The target is a transposase zinc-ribbon domain-containing protein from Flavobacteriales.

Target sequence: MIKSDFKSIEEVLKAYPNEQACIEHLEQIRWNGDIKSPFDSSSKVYRCKNNRYRCKNTGKYFNVKTNTIFDNTKLGLQKWFVALYIVDSKQHISSLQLSRDIGITQKSAWLMLQRIRKCFGIESNLSS

Starting nanobody, numbered sequentially along the chain: QVQLQESGGGLVQAGGSLRLSCTYSGQRLLLPGMGWFRQAPGKERETVATIDWRSGSTQYADAVKGRFTISRDNAKDTVYLEMNSLKPEDTAVYYCASIHRISPATPYPNWGQGTQVTVSS

Modelled complex:
């Protein structure tokens, strides 16, 4: 049985108190100091303002969320981190219950669950 | 913040056994699994075995099936690789890595320092 290091939603929020903290954790996980362009892994990468990067060879901009389960999300990463904790802590949670737990629409919660389950390797062939 | 510490490598005669250990420290919020990889001199790094934290499902490279076993101890944040019936071609630096499936482009972004396994004939 996989266990989270956190015992509560409050502990998650304390560890990741704002968007920047979440971004920094994702950059550590994704790149661990070796930032790679999702468009050309051999390209030099320029660091830009607001946690953005530019791929030299393609001229395209990206951030730590590009080509991840968080790509183009309108939801704050903190809500995603809480959702990840909840899914890891509970075996079966509906999109309705998640939407209530983190204060988002049921449609957003459904999409979030679909992506998180793929990440954890617990993807159902029939996602609701 | 994610740190991986391998141990248990060494010199062993063909047919012998070794147990590698990898201790993980850091937050596991986005960590669906861990794996063992190896790199022989002049070769590319290759997957040896992986284990999913949530399901306990394991996968093995064909070359090690039936000889190697990956397992975990969640209470100690430790993953093991039991290597039996070792052959000289198993000689390599063995790396532990965390598996983060947030992006298909970088499924193994964090590596340990590696531990040398040498199997003499």
């Amino acid at each position: 049985m996989i266990k989270s290091d956190f015992k509560s939603i409050e502990e998650v929020l304390k560890a990741y108190p704002n968007e920047q903290a979440c971004i920094e954790h994702l950059e550590q996980i994704r790149w661990n100091g070796d930032i790679k362009s999702p468009f050309d892994s051999s390209s030099k990468v320029y660091r830009c303002k607001n946690n953005r990067y530019r791929c030299k060879n393609t001229g395209k901009y990206f951030n730590v969320k590009t080509n991840t389960i968080f790509d183009n999300t309108k939801l704050g990463l903190q809500k995603w981190f809480v959702a990840l904790y909840i899914v890891d802590s509970k075996q079966h949670i509906s999109s309705l219950q998640l939407s209530r737990d983190i204060g988002i629409t049921q449609k957003s919660a459904w999409l979030m669950l679909q992506r998180i389950r793929k990440c954890f390797g617990i993807e159902s062939n029939l996602s609701s | 913040q994610v740190q991986l510490q391998e141990s248990g490598g060494g010199l062993v005669q063909a047919g012998g056994s070794l147990r590698l250990s990898c201790t993980y420290s850091g937050q596991r919020l986005l960590l669906p699994g861990m794996g063992w990889f190896r790199q022989a001199p002049g070769k590319e790094r290759e997957t040896v075995a992986t284990i999913d934290w949530r399901s306990g499902s394991t996968q093995y490279a064909d070359a090690v099936k039936g000889r190697f076993t990956i397992s975990r101890d969640n209470a100690k944040d430790t993953v093991y690789l039991e290597m039996n019936s070792l052959k000289p071609e198993d000689t390599a630096v063995y790396y532990c890595a965390s598996i983060h499936r947030i992006s298909p482009a970088t499924p193994y972004p964090n590596w340990g320092q590696g531990t040398q396994v040498t199997v003499s004939s």

All structures and changes in binding described here were computed, not measured.

## Step 1: G26N

The binder's Gly26, in CDR1, only grazed the target's Asp5. Asparagine there was predicted to be damaging, and the mutation was dropped. No reliable binding arrangement emerged, so contacts cannot explain the result, though the loop may need glycine's flexibility.

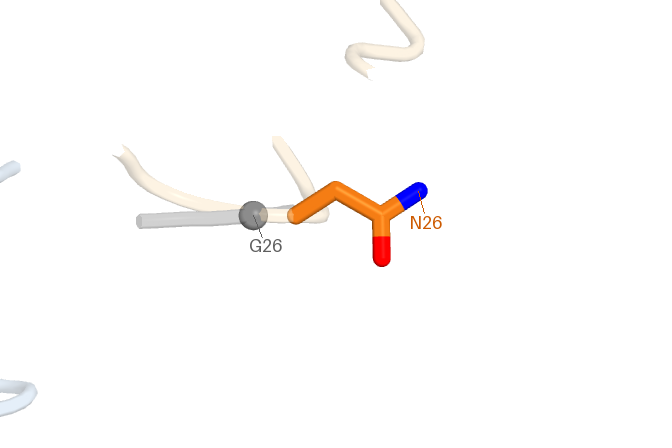
Close-up of G26N, with the old side chain gray and the new one orange; target residues, blue in these views, are too distant to appear. Each close-up shows one of several predicted models, with close polar atoms joined by dashes; the discussion ignores those that don't recur across predictions.

## Step 2: W53R and I102L

In CDR2, Trp53 rested against the target's Ile2. In CDR3, Ile102 touched target Phe70 and hydrogen-bonded backbone to backbone with Ile69. The pair was predicted to be tolerated, without gain, and was not kept.

In a shifted pose, Arg53 formed a salt bridge with target Asp88, while Leu102 kept the backbone bond and met target Ile29, Arg30 and Thr68. Losses elsewhere, including the bond from binder Arg54 to target Val87, may have offset these additions.

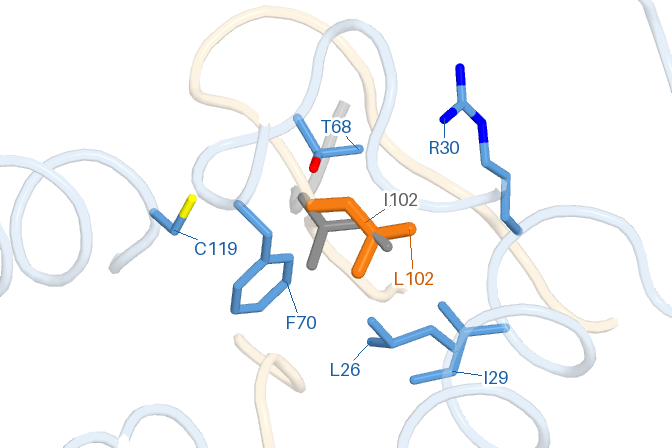
I102L with target residues including Ile29, Arg30, Thr68 and Phe70.

## Step 3: R101F

Arg101 in CDR3 lay against the target's Cys119. With phenylalanine, the design was predicted to bind much more weakly and was discarded. The complex could not be modelled with confidence, so a poor fit for the rigid, nonpolar ring is only a guess.

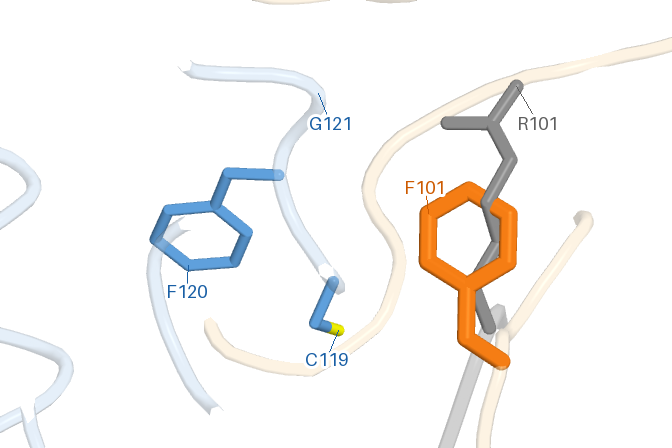
R101F beside target Cys119, Phe120 and Gly121.

## Step 4: P32Y

Pro32 in CDR1 contacted the target's Phe120. Tyrosine was expected to enhance affinity, and this design became the parent sequence.

Tyr32 kept the same partner, plausibly offering it a broader aromatic surface. The pose also moved, bringing binder Pro104 against target Cys119 and binder Tyr108 against target Ile29 and Arg30, although Arg54 lost its bond to target Val87. Some of the benefit may therefore have come through CDR3.

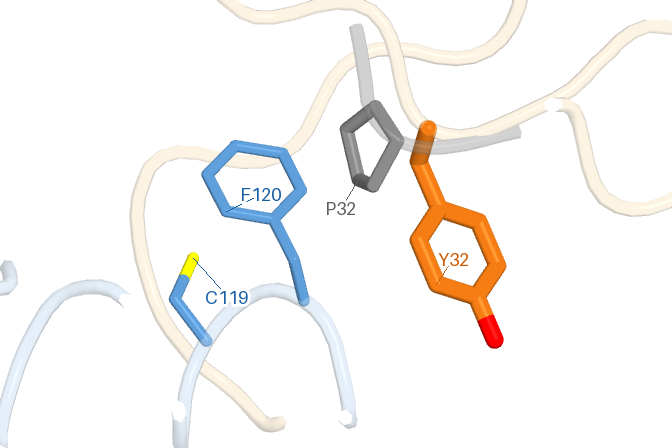
P32Y beside target Cys119 and Phe120.

## Step 5: R28T

CDR1's Arg28 had begun with a salt bridge to the target's Asp5, but in the current parent sequence it merely leaned on that residue. With threonine the modelled interaction got stronger, and the mutation was carried forward. Thr28 hydrogen-bonded to target His25, suggesting that a short polar group served better than a long, flexible one without its salt bridge.

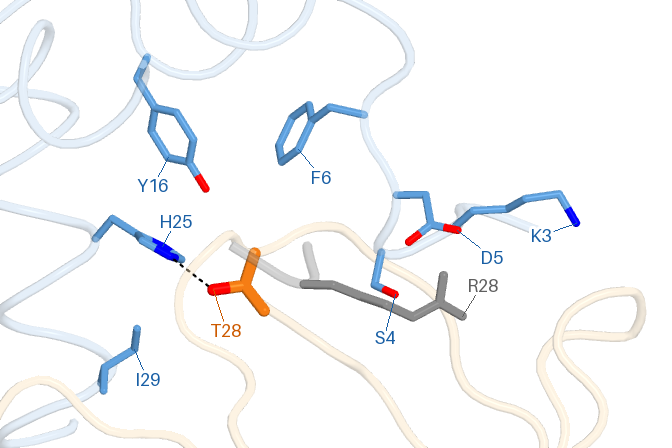
R28T among target residues including Asp5, Phe6 and His25.

## Step 6: L29R and I102M

CDR1's Leu29 sat among the target's Phe6, Val12, Phe81, Leu84 and Tyr85. Binder Ile102 touched target Arg30, Thr68 and Phe70 and bonded to the Ile69 backbone. The double mutant ranked far lower and was set aside.

The nanobody bound differently in the model: Arg29 had no lasting partner, and Met102 moved to target Leu84, Val87, Asp88 and Phe120. Putting a charge into a hydrophobic cluster is a likely cause, but neither mutation was tested alone.

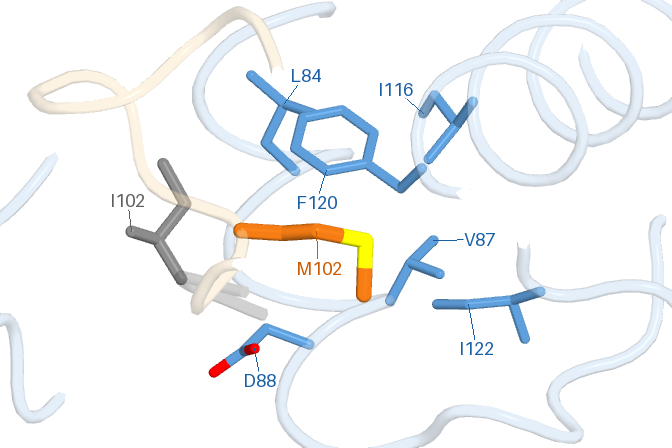
I102M near target Leu84, Val87, Asp88 and Phe120, with the old binder overlaid on the new pose.

## Step 7: Y108N

Tyr108 in CDR3 covered the target's Ile29 and Arg30. Asparagine was expected to reduce affinity sharply, so tyrosine stayed. Asn108 lost Ile29 and only brushed Arg30, probably because a small amide cannot replace a flat ring against these helical residues.

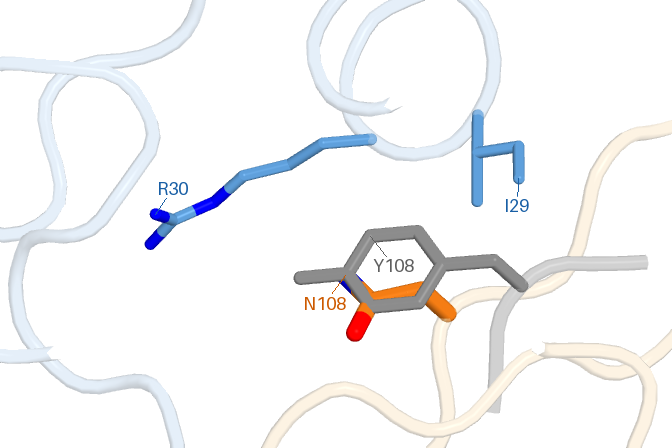
Y108N with target Ile29 and Arg30.

## Step 8: R101M

By now, binder Arg101 was hydrogen-bonding to the backbone of target Cys119. The methionine variant was predicted to bind more weakly and was rejected.

Met101 touched target Phe120 instead, and binder Arg54 lost contact with target Ile122. Methionine is long and flexible but has no side-chain donor, so the missing hydrogen bond may have outweighed new contacts made by CDR1.

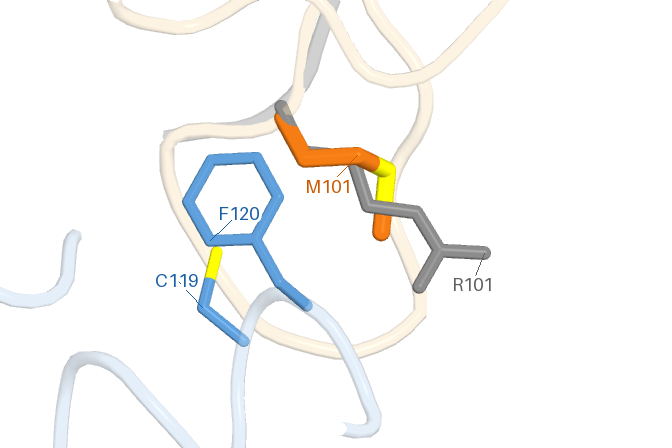
R101M beside target Cys119 and Phe120.

## Step 9: L30I

Leu30 in CDR1 nestled against the target's Ile29 and Leu84. Its isomer was predicted to be damaging and was not retained. Ile30 had the same partners, so the contacts do not explain the drop. Branching nearer the backbone may have fitted less comfortably.

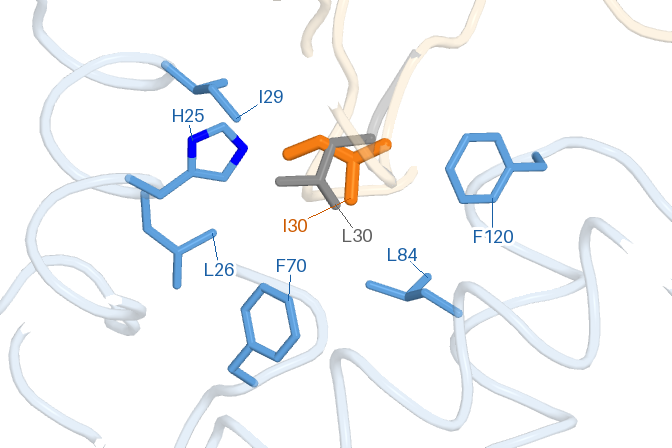
L30I among target residues including Ile29, Phe70 and Leu84.

## Step 10: L29Y

Binder Leu29 still occupied the cluster of target Phe6, Val12, Phe81, Leu84 and Tyr85. With tyrosine the modelled interaction got much weaker, leaving the parent sequence unchanged.

Tyr29 reached target Tyr16 and made hydrogen bonds with His25, Phe81 and Tyr85, but lost Val12 and Leu84. The pose shifted, separating binder Ile102 from target Arg30 and binder Tyr108 from target Ile29. The site seems to suit a compact aliphatic group, and extra hydrogen bonds did not compensate.

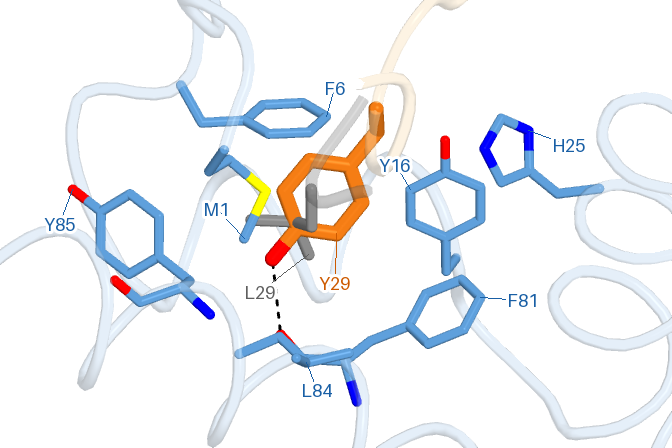
L29Y with target residues including Phe6, Tyr16, His25, Phe81 and Tyr85.

## Step 11: R101I and I102V

Binder Arg101 bonded to the target's Cys119 backbone, while Ile102 bonded to Ile69 and touched Arg30, Thr68 and Phe70. This combination ranked lower and was dropped.

In a shifted pose, Ile101 contacted target Ile69, Phe70, Leu84 and Cys119, and Val102 added Ile29, but both hydrogen bonds disappeared. Trading them for nonpolar contact probably hurt, although the two mutations cannot be judged separately.

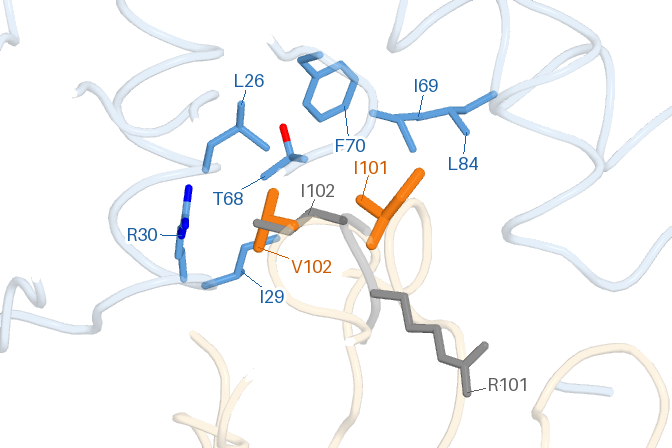
R101I and I102V near target Ile29, Arg30, Thr68, Ile69, Phe70 and Leu84.

## Step 12: I102L and Y108H

Binder Ile102 lay along the target's Arg30, Thr68 and Phe70, bonded to Ile69, and binder Tyr108 covered target Ile29 and Arg30. Together the mutations were predicted to be advantageous, giving a new parent sequence.

Leu102 preserved the backbone bond and exchanged Phe70 for Ile29. His108 held both of tyrosine's partners, which asparagine had not, suggesting that a ring matters there. Neither mutation can take sole credit, and I102L had brought no net gain alongside W53R in step 2.

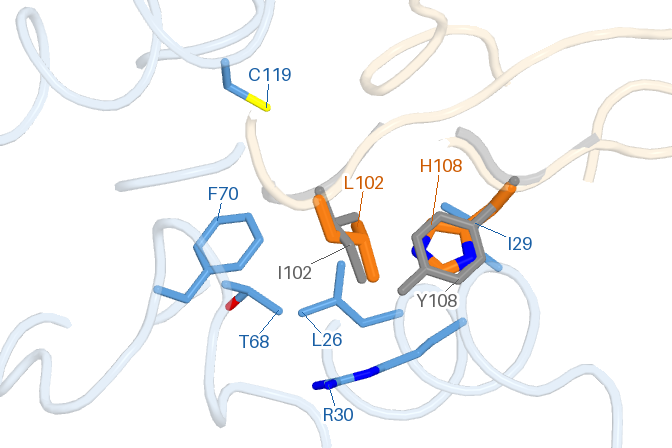
I102L and Y108H with target residues including Ile29, Arg30, Thr68 and Phe70.

## Step 13: W53R and A105Y

Binder Trp53 touched the target's Ile2, while Ala105 in CDR3 had no persistent partner. Predicted binding stayed about the same, and the pair was not adopted.

Arg53 contacted target Met1 and Ile2, hydrogen-bonded to the Ile2 backbone and formed a salt bridge with Asp88. Tyr105 hydrogen-bonded to target Lys118. These polar groups may have gained little over their interactions with water.

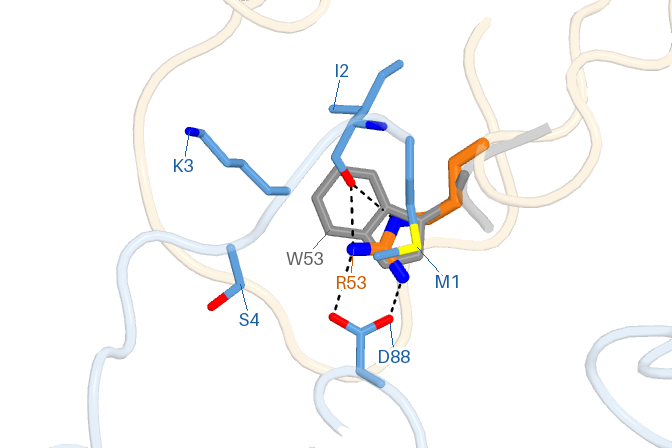
W53R with target residues including Met1, Ile2 and Asp88.

## Step 14: A105Y

Here the binder's Ala105, which made no stable target contact, was mutated alone. The design was predicted to bind far more weakly and was discarded.

Tyr105 only skimmed target Lys118, and binder His108 lost target Ile29. The bulky ring may have disturbed CDR3, but since it was tolerated alongside W53R, its effect apparently depended on context.

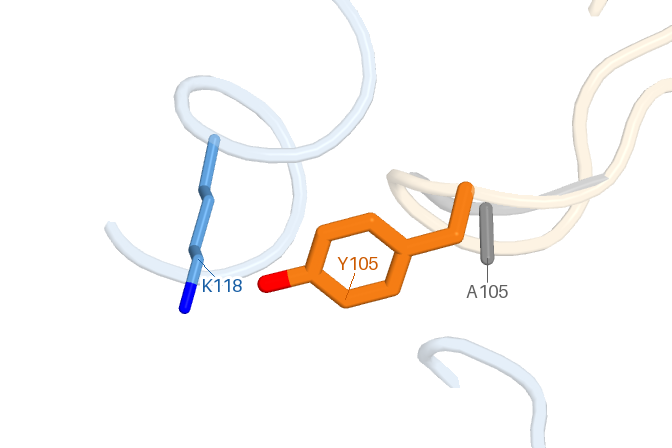
A105Y beside target Lys118.

## Step 15: S55P

Ser55 in CDR2 had no regular contact with the target. Proline was predicted to be severely damaging, so serine remained. Pro55 found no partner either, and nearby binder Trp53 came away from target Ile2. Proline's restricted backbone may have distorted the loop.

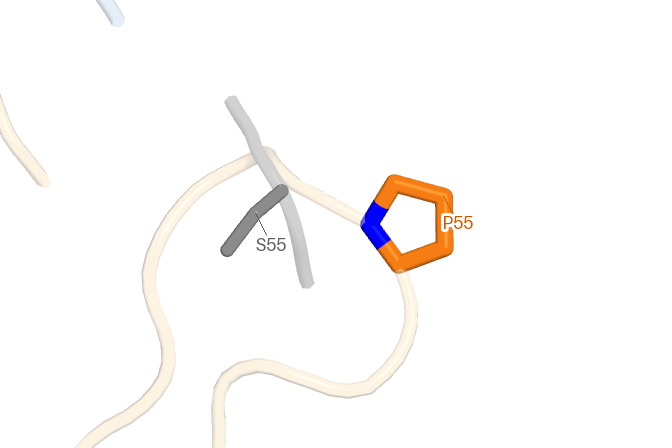
S55P with the old binder overlaid on the new pose and no target residue near enough to draw.

## Step 16: W53R

Binder Trp53, resting on the target's Ile2, was now mutated by itself. Arginine was predicted to be tolerated but no better, and tryptophan stayed.

Arg53 touched Ile2, bonded to its backbone and again paired with target Asp88. Binder Arg54 already formed a salt bridge with that aspartate in the parent sequence, so another may have added little.

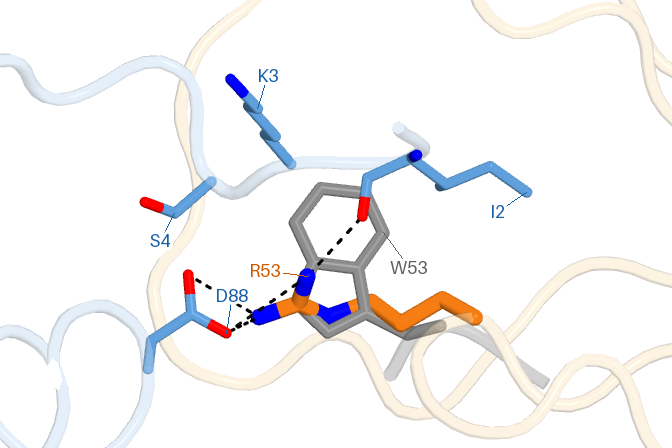
W53R with target Ile2, Lys3, Ser4 and Asp88.

## The resulting design and what the target wants

The best design came from step 12 and carried R28T, P32Y, I102L and Y108H. It was predicted to bind far more tightly than the starting nanobody, with a confidently modelled interface.

Final sequence: QVQLQESGGGLVQAGGSLRLSCTYSGQTLLLYGMGWFRQAPGKERETVATIDWRSGSTQYADAVKGRFTISRDNAKDTVYLEMNSLKPEDTAVYYCASIHRLSPATPHPNWGQGTQVTVSS

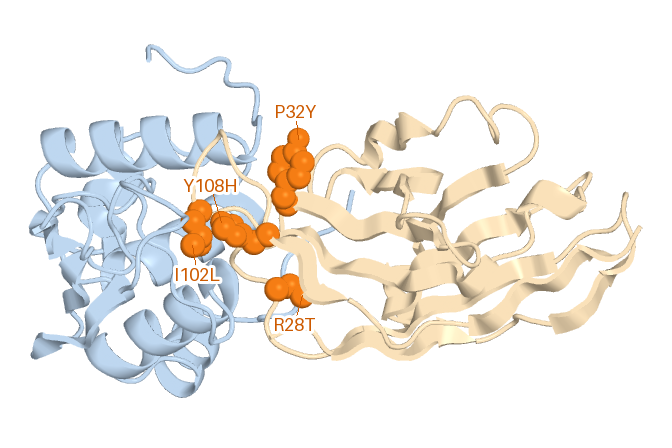
The final complex, with the target pale blue, the binder pale orange and the mutated side chains as orange spheres.

In CDR1, the predictions favor leucine at 29 for the target's Phe6, Phe81, Leu84 and Tyr85, leucine at 30 for its Ile29 and Leu84, and tyrosine at 32 for its Phe120. Threonine was preferred at 28, although its bond to target His25 did not persist in the final model.

In CDR3, they favor arginine at 101, able to bond to the target's Cys119 backbone. Position 102 suits a hydrophobic residue such as leucine that preserves the backbone bond to target Ile69, and 108 suits a ring over target Ile29 and Arg30. In CDR2, Arg54 pairs with target Asp88, while 53 accepts tryptophan or arginine.

The predictions argue against nonpolar replacements at binder position 101, a large ring and probably a charge at 29, isoleucine at 30 and a small amide at 108. Positions with little target contact also need care, since G26N, S55P and A105Y on its own all weakened predicted binding.